The target was the RWD domain of mouse RNF25, an E3 ubiquitin-protein ligase. The site lay mainly on two helices and the loop between them, a surface where charged side chains mingled with small and nonpolar ones. The binder was an antibody Fv, numbered here sequentially along each chain. Nothing was measured: all structures and effects on binding were computed predictions.

Target sequence: SEVEVLESIYLDELQVMKGNGRSPWEIFITLHPATAEVQDSQFVCFTLVLRIPVQYPHEVPQISIRNPRGLSDEQIHKISQALGHVAKEGLGTAMLYELIEKGKEILTDN

Starting Fv: VH: QVQLVQSGAEVKKPGSSVKVSCKASGYTSSISPLSWVRQAPGQGLEWMGRIGPVLGYPNYAQKFQGRVTITADKSTSTAYMELSSLRSEDTAVYYCARREISSYGDTATEYWGQGTTVTVSS VL: QSVLTQPPSASGTPGQRVTISCSGSSSNIGILGVNWYQQLPGTAPKLLIYDDDARARGVPDRFSGSKSGTSASLAISGLQSEDEADYYCAAIDSSLAERVFGGGIKLTVL

Computed backbone of the complex, before any changes:
Amino acid sequence: SEVEVLESIYLDELQVMKGNGRSPWEIFITLHPATAEVQDSQFVCFTLVLRIPVQYPHEVPQISIRNPRGLSDEQIHKISQALGHVAKEGLGTAMLYELIEKGKEILTDN
Amino acid sequence: QVQLVQSGAEVKKPGSSVKVSCKASGYTSSISPLSWVRQAPGQGLEWMGRIGPVLGYPNYAQKFQGRVTITADKSTSTAYMELSSLRSEDTAVYYCARREISSYGDTATEYWGQGTTVTVSS
Amino acid sequence: QSVLTQPPSASGTPGQRVTISCSGSSSNIGILGVNWYQQLPGTAPKLLIYDDDARARGVPDRFSGSKSGTSASLAISGLQSEDEADYYCAAIDSSLAERVFGGGIKLTVL
């Protein structure tokens, strides 16, 4: 039901790939800065991929960044580390929304 | 500057419930959960649970599962912890806490409420 | 018994280096970040160290954290009288899916 809530929030921005039997679910969302008033920041983005293991939320999702634009290799590494920390802090509870919003926060602040 | 301001001290009888509030004063853009931690007199810290900042999904320590309910009201920036079926062992100072961490996680601080003393006596 | 084990007390003299220990397991300290807290009498705890070795904002560099296997340490160099306090380690335990604290250690500065 967490994924259903995310789908209602992000609508067509979120893509969901259901697992095959015991295979993990994956969700995909391309993130942009949340600054609606500044169009120049729209050239900075990346696609967040979250692979959700069978034991989620007692095991953190696998976090991948794809198709980054306007970001250096160092920034991509830092984003991955920050998202990893958020996932660890959320162990035992639903954390996918927090991961998505953290990604957006990083792009907005930088 | 962010502050967490908790409701005042309470004296309760065994078997009753208590609901402690924790209001954030100031504004924050941080996406961090809020935790509840208690400390009995002369004892250590004990994590009770947390609530996520937006969707409001709680996570409770097994010791308190079934007796604790943690909620949040985003419109008032206030979180609540309710503990039912109180016993004398629940006498403690109850704290709310929230980590504020930079976008990349390379700097952090934690805001703690001032604590709420709950005394359970017959 | 606490999931994380700390000795009940420690002592040192001003200017010395003291090390405060915290023992855990492969389900917590072995795979998840360790936080350290200082609690002065009559006050709320203060975050000193997060994610094993990162200092919280405003914490002097004479406080340092480290981890080896399933054990963590907080080192305080240049010990000062105002360092007399209770110190707690904390980590998320993946088996319990909850945050756990050590029992605390009272540091006396003599």

Binder residues are labelled heavy or light; all others belong to the target. Initially, heavy Arg50 hydrogen-bonded to the Glu89 backbone, heavy Val54 and Leu55 covered Tyr97, and heavy CDR3 reached toward Asp109. Each design added swaps to the template, meaning the best sequence so far.

## Design 1

On this prediction, heavy S29H/P58S with light I92Y left binding about the same. Light Tyr92 traded contact with Glu89 for Gly92 and a hydrogen bond to His58, while the two heavy positions stayed peripheral. Losses elsewhere, including heavy Leu55 against Tyr97, may have offset the gains.

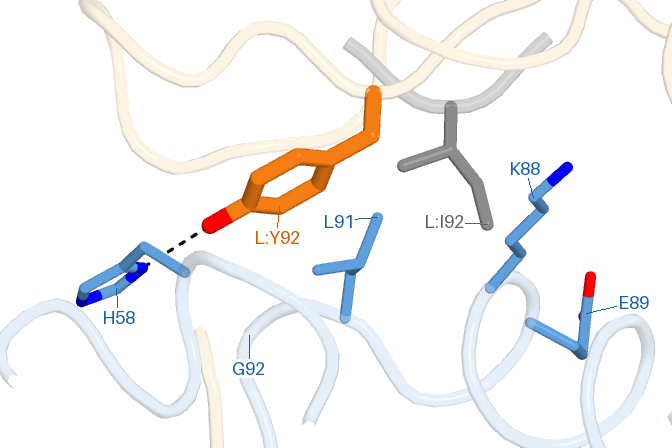
Light I92Y near His58, Glu89, Leu91 and Gly92, with the old side chain gray, the new one orange and target residues blue. Each close-up shows one of several predicted models, with close polar atoms joined by dashes; the text counts only contacts that most of the models share.

## Design 2

Heavy I31N/G52K with light A97T looked like a long step backward in predicted binding. Heavy Ile31 and Gly52 had only grazed the helix around Glu98, and light Ala97 had skimmed Leu91. The variant could not be placed reliably, so its contacts offered no explanation.

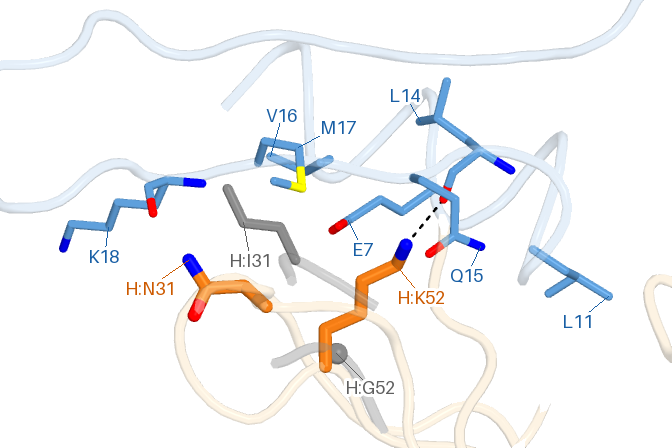
Heavy I31N/G52K, with the old binder laid onto the new pose, near Glu7, Leu11, Leu14 and Met17.

## Design 3

Predicted affinity after heavy S103D with light I31L/A97S fell far below the template's, and no dependable pose emerged. Heavy Ser103 had hydrogen-bonded to Asp109, so a carboxylate there plausibly replaced a useful bond with repulsion, although that swap was not isolated.

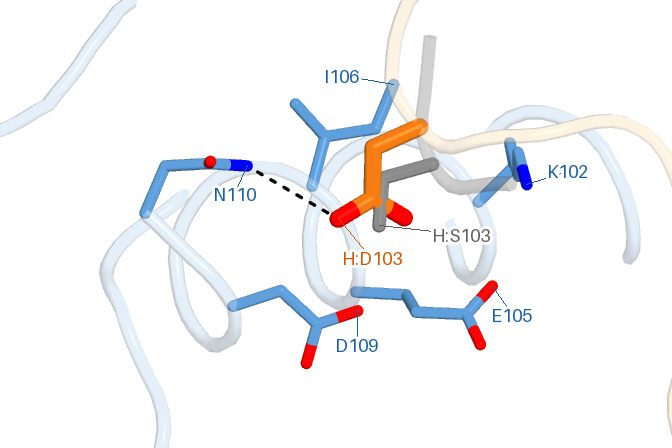
Heavy S103D beside Lys102, Glu105, Ile106 and Asp109.

## Design 4

The heavy G52F/R99F/Y104L variant far outperformed the template in modelled binding and replaced it. Where glycine had offered no side chain, heavy Phe52 lay against Gly90, Thr93, Ala94, Met95 and Glu98. Heavy Phe99 rested on Glu89, which the arginine had scarcely reached. Heavy Leu104 gave up the tyrosine's packing around Ile79 and Ile106, instead touching Asp109 and bonding through its backbone to Asn110.

Heavy Arg50 also gained hydrogen bonds to Thr93 and the Leu91 backbone. Filling empty space beside the loop was a likely benefit, but the credit belonged to the swaps jointly.

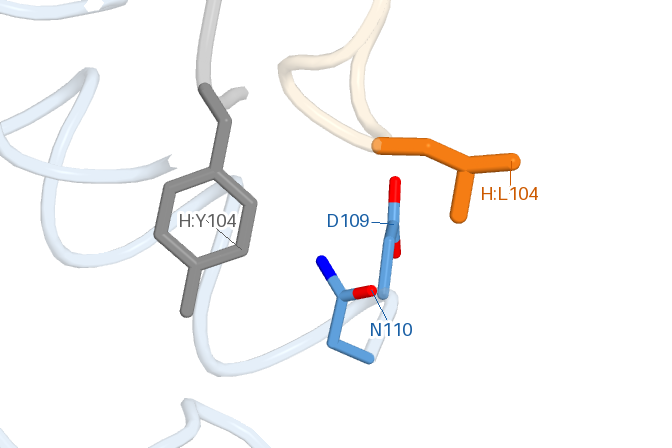
Heavy Y104L near Asp109 and Asn110, with the old binder laid onto the new pose.

## Design 5

By prediction, heavy R50H/I101D with light D51N made binding much weaker. Heavy His50 kept the hydrogen bond to the Glu89 backbone but lost those the longer arginine had made to Gly90, Leu91 and Thr93. Heavy Asp101 abandoned the isoleucine's packing on Ala82, His85 and Val86. Neutral light Asn51 lost both the Lys88 salt bridge and the His85 hydrogen bond. Any of these losses could have mattered.

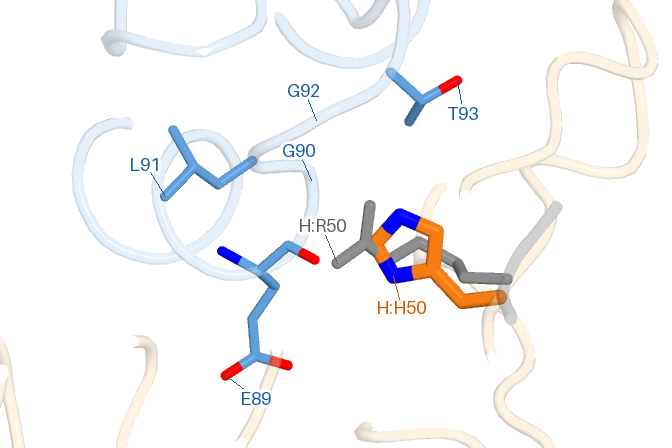
Heavy R50H beside the target stretch from Glu89 to Thr93.

## Design 6

Frankly, heavy L55Y/S103K/L104E looked like a severe setback in computed binding. In the template, heavy Leu55 had touched Val5 and Tyr97, while heavy Ser103 and Leu104 met Asp109. A glutamate near that acid may have been repelled, but there was no trustworthy pose to check.

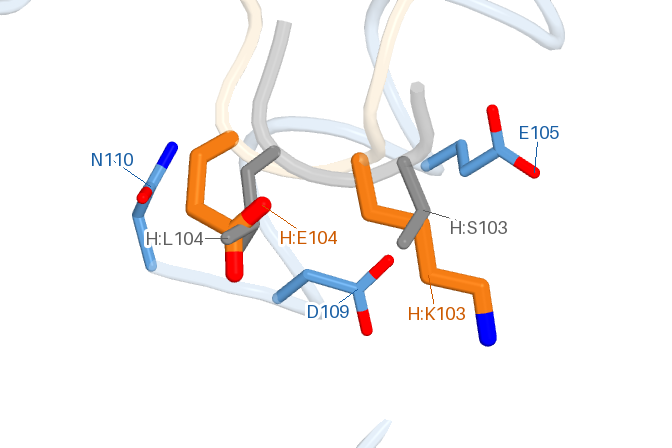
Heavy S103K/L104E with Glu105, Asp109 and Asn110.

## Design 7

Expected affinity dropped sharply from the template's following heavy N59T with light Y50T/D51Y. Light Thr50 lost the tyrosine's contact with His85. Light Tyr51 still leaned on that histidine, but without the aspartate's hydrogen bond or its salt bridge to Lys88, and heavy Thr59 loosened contact with Gly92. Packing alone apparently could not replace the polar pairing.

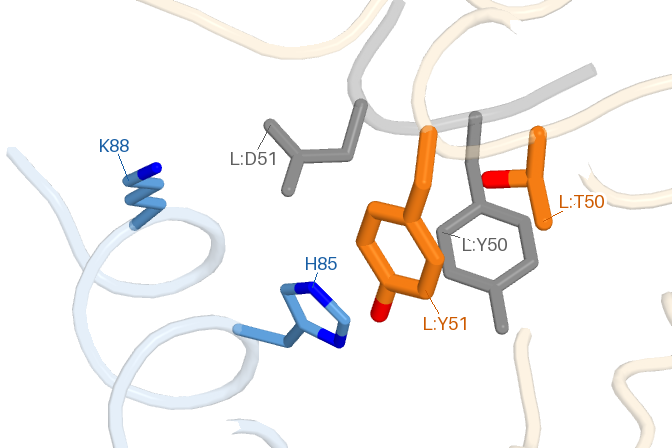
Light Y50T/D51Y beside His85 and Lys88.

## Design 8

The heavy Y57M/N59H/F99D variant badly underperformed the template in predicted binding. Heavy Met57 lost the tyrosine's contact with Ala94, though heavy His59 added a hydrogen bond to the Gly92 backbone. Heavy Asp99 bonded to His85 but put negative charge beside Glu89, where a ring had rested. Repulsion and lost packing probably outweighed the new bonds.

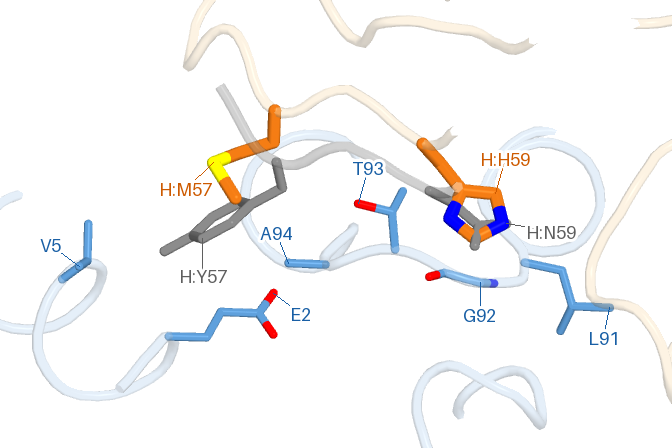
Heavy Y57M/N59H near Gly92, Thr93 and Ala94.

## Design 9

As modelled, heavy F52L/P58T/G105D made little difference to binding. Heavy Leu52 retained Gly90, Met95 and Glu98 while releasing Thr93 and Ala94, suggesting that aliphatic bulk could also fill this space. Heavy Thr58 and Asp105, like their predecessors, only brushed the target.

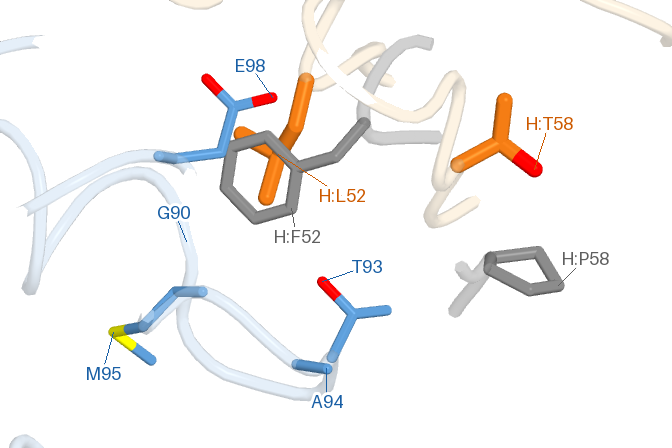
Heavy F52L/P58T with Gly90, Thr93, Met95 and Glu98.

## Design 10

Heavy P58T/I101T with light A97S looked like a step backward for predicted affinity. Heavy Thr101 kept Ala82 but lost His85, Val86 and the backbone bond to Lys102; the smaller, more polar side chain perhaps covered this patch poorly in this pose. Light Ser97 hydrogen-bonded to His58 where alanine had packed, and heavy Thr58 remained marginal.

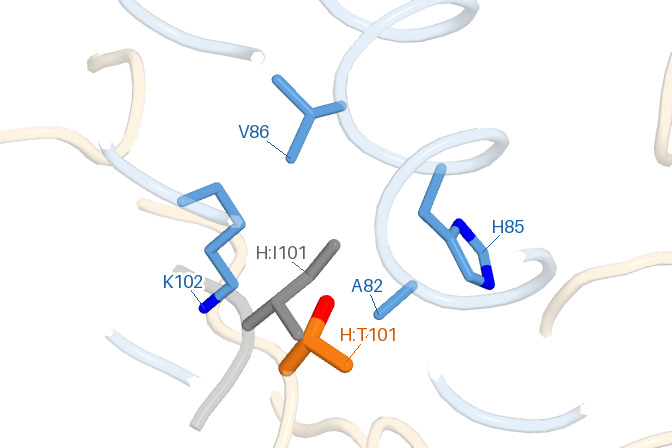
Heavy I101T among Ala82, His85, Val86 and Lys102.

## Design 11

Computed affinity decreased relative to the template after heavy F99K/I101D/G105V. Heavy Lys99 replaced ring packing with a salt bridge to Glu89, while heavy Asp101 surrendered the isoleucine's hold around Val86 and heavy Val105 hardly engaged. The charge pair seemingly did not repay the lost nonpolar contact.

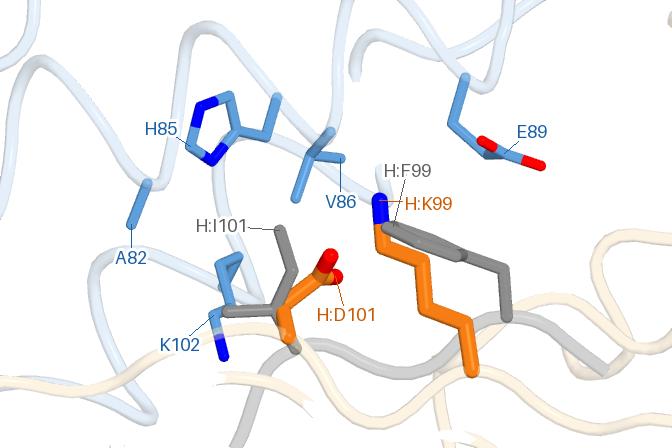
Heavy F99K/I101D near Ala82, His85, Val86 and Glu89.

## Design 12

The variant carrying heavy S29K/F99N and light N35K underperformed the template in modelled binding. Heavy Asn99 stayed against Glu89 and bonded to His85, light Lys35 gained a salt bridge to Glu89, and heavy Lys29 merely skimmed Glu105. These contacts did not explain the decline, although burying polar groups can be costly and heavy Arg50 lost its bond to Thr93.

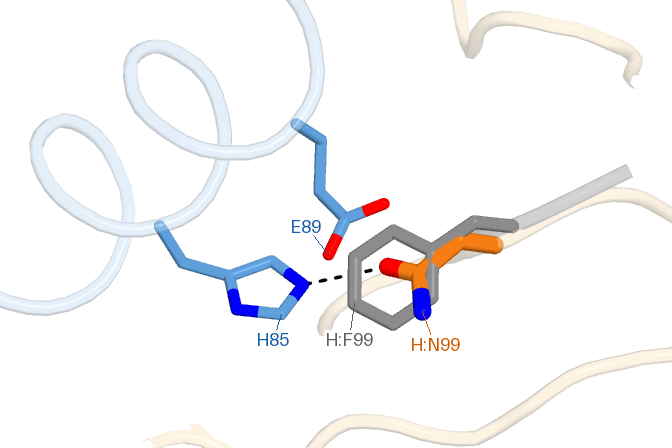
Heavy F99N beside His85 and Glu89.

## Design 13

On this prediction, heavy L104Y with light D51H/A97W left binding essentially unchanged. Light His51 gave up the Lys88 salt bridge but hydrogen-bonded to His85 and Glu89, and light Trp97 extended from His58 onto Leu91 and Gly92. Heavy Tyr104 kept Asp109 but lost the backbone bond to Asn110. The exchanges appeared to balance.

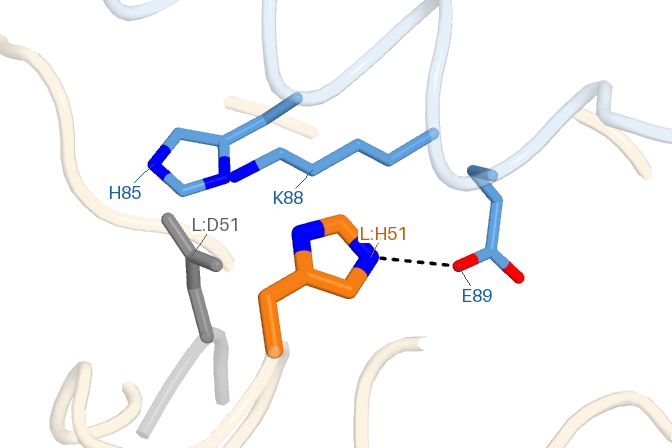
Light D51H with His85, Lys88 and Glu89.

## Design 14

Heavy P58T/F99Y/G105E looked like an improvement in predicted binding and became the template. Heavy Tyr99 preserved the ring's contact with Glu89 while adding packing and a hydrogen bond to His85. Heavy Thr58 stayed at the fringe and heavy Glu105 had no lasting partner. Reaching His85 with a ring may have helped, though no design isolated that effect.

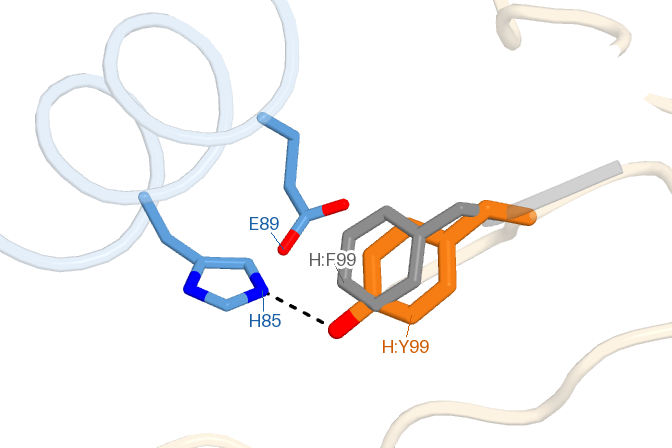
Heavy F99Y beside His85 and Glu89.

## Design 15

Predicted affinity held at the template's level after heavy S30T/I31V/I101S. The pose shifted: heavy Thr30 and Val31 formed new hydrogen bonds to Glu105, and heavy Tyr27 reached Asp109. Heavy Ser101 touched Ala82, whereas isoleucine had held Lys102. Closer engagement by heavy CDR1 possibly compensated for contacts that heavy Arg50 and Phe52 lost around the target's loop.

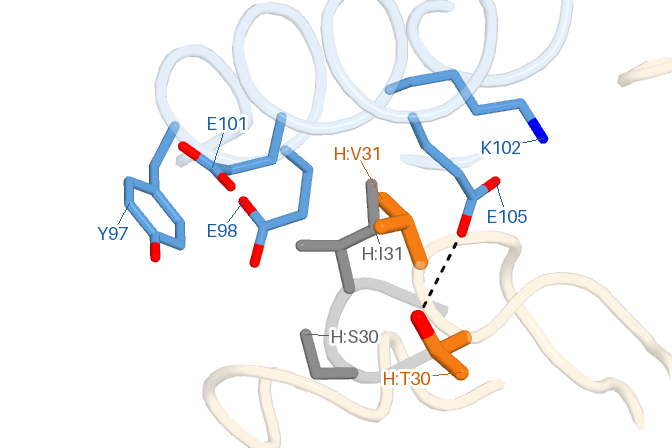
Heavy S30T/I31V near Glu98, Glu101, Lys102 and Glu105.

## Design 16

The heavy F52Y/T58H/S103D variant paralleled the template in computed binding. Heavy Tyr52 kept Gly90, Thr93 and Glu98 but not Ala94 or Met95, and heavy His58 remained peripheral. Heavy Asp103 approached the like charges of Glu105 and Asp109 without evident net cost, perhaps because the serine in this template had no bond to lose.

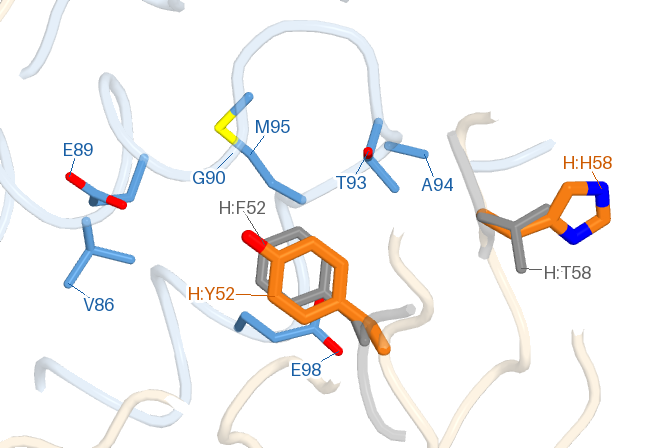
Heavy F52Y/T58H near Gly90, Thr93, Ala94 and Glu98.

## Design 17

By prediction, heavy I31V/Y57T/Y99F made binding stronger, and the swaps were kept. Heavy Val31 retained the isoleucine's contacts with Glu98, Glu101 and Lys102 and added packing and a backbone hydrogen bond to Glu105. Nearby, heavy Tyr27 bonded to Asp109 and heavy Ser29 to Lys102. Heavy Thr57 exchanged Glu2 and Ala94 for Thr93, while heavy Phe99 stayed on His85 without the hydrogen bond or Glu89 contact.

The smaller valine may have let heavy CDR1 settle closer, but it had brought no net gain in design 15, so its companions probably mattered.

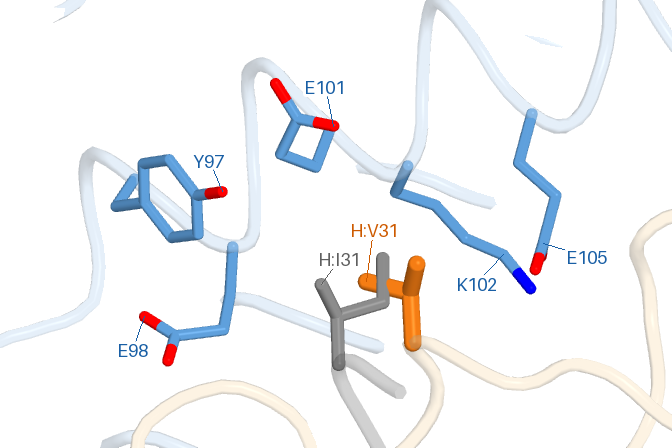
Heavy I31V beside Glu98, Glu101, Lys102 and Glu105.

## The resulting interface

Design 17 was the best overall, with predicted binding far stronger than at the start. It carried heavy I31V/G52F/Y57T/P58T/R99F/Y104L/G105E and an unchanged light chain.

Final Fv: VH: QVQLVQSGAEVKKPGSSVKVSCKASGYTSSVSPLSWVRQAPGQGLEWMGRIFPVLGTTNYAQKFQGRVTITADKSTSTAYMELSSLRSEDTAVYYCARFEISSLEDTATEYWGQGTTVTVSS VL: QSVLTQPPSASGTPGQRVTISCSGSSSNIGILGVNWYQQLPGTAPKLLIYDDDARARGVPDRFSGSKSGTSASLAISGLQSEDEADYYCAAIDSSLAERVFGGGIKLTVL

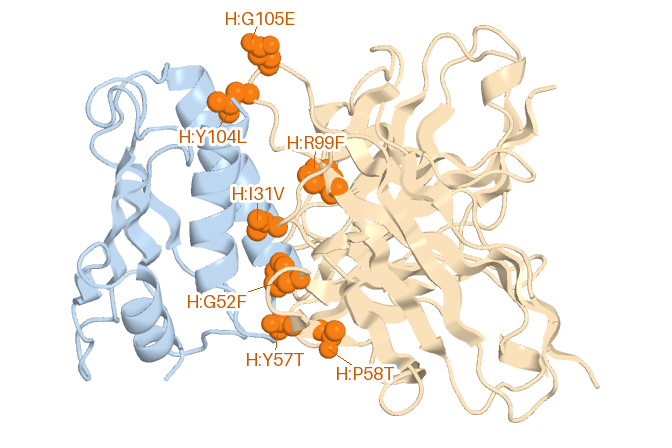
The whole final complex, with the target pale blue, the binder pale orange and side chains differing from the start as orange spheres.

Because swaps came in groups, each preference remained an inference. Around the target's loop, the predictions favored a long hydrogen-bond donor, heavy Arg50, and bulk at heavy 52, where leucine and tyrosine were tolerated in place of phenylalanine. Along the His85 helix, they favored an aromatic ring at heavy 99, nonpolar heavy Ile101, and aspartate or histidine at light 51 to bond with His85. On the other helix, they favored heavy Val54 and Leu55 over Tyr97, compact heavy CDR1 residues bonding to Lys102 and Glu105, and leucine or tyrosine at heavy 104 near its end.

The designs predicted to bind less well shortened heavy Arg50, put charged or small polar residues at heavy 99, placed acids at heavy 101 or 104, or removed the light chain's hydrogen bond to His85. On this charged surface, added salt bridges did not rescue designs that gave up well-placed nonpolar bulk.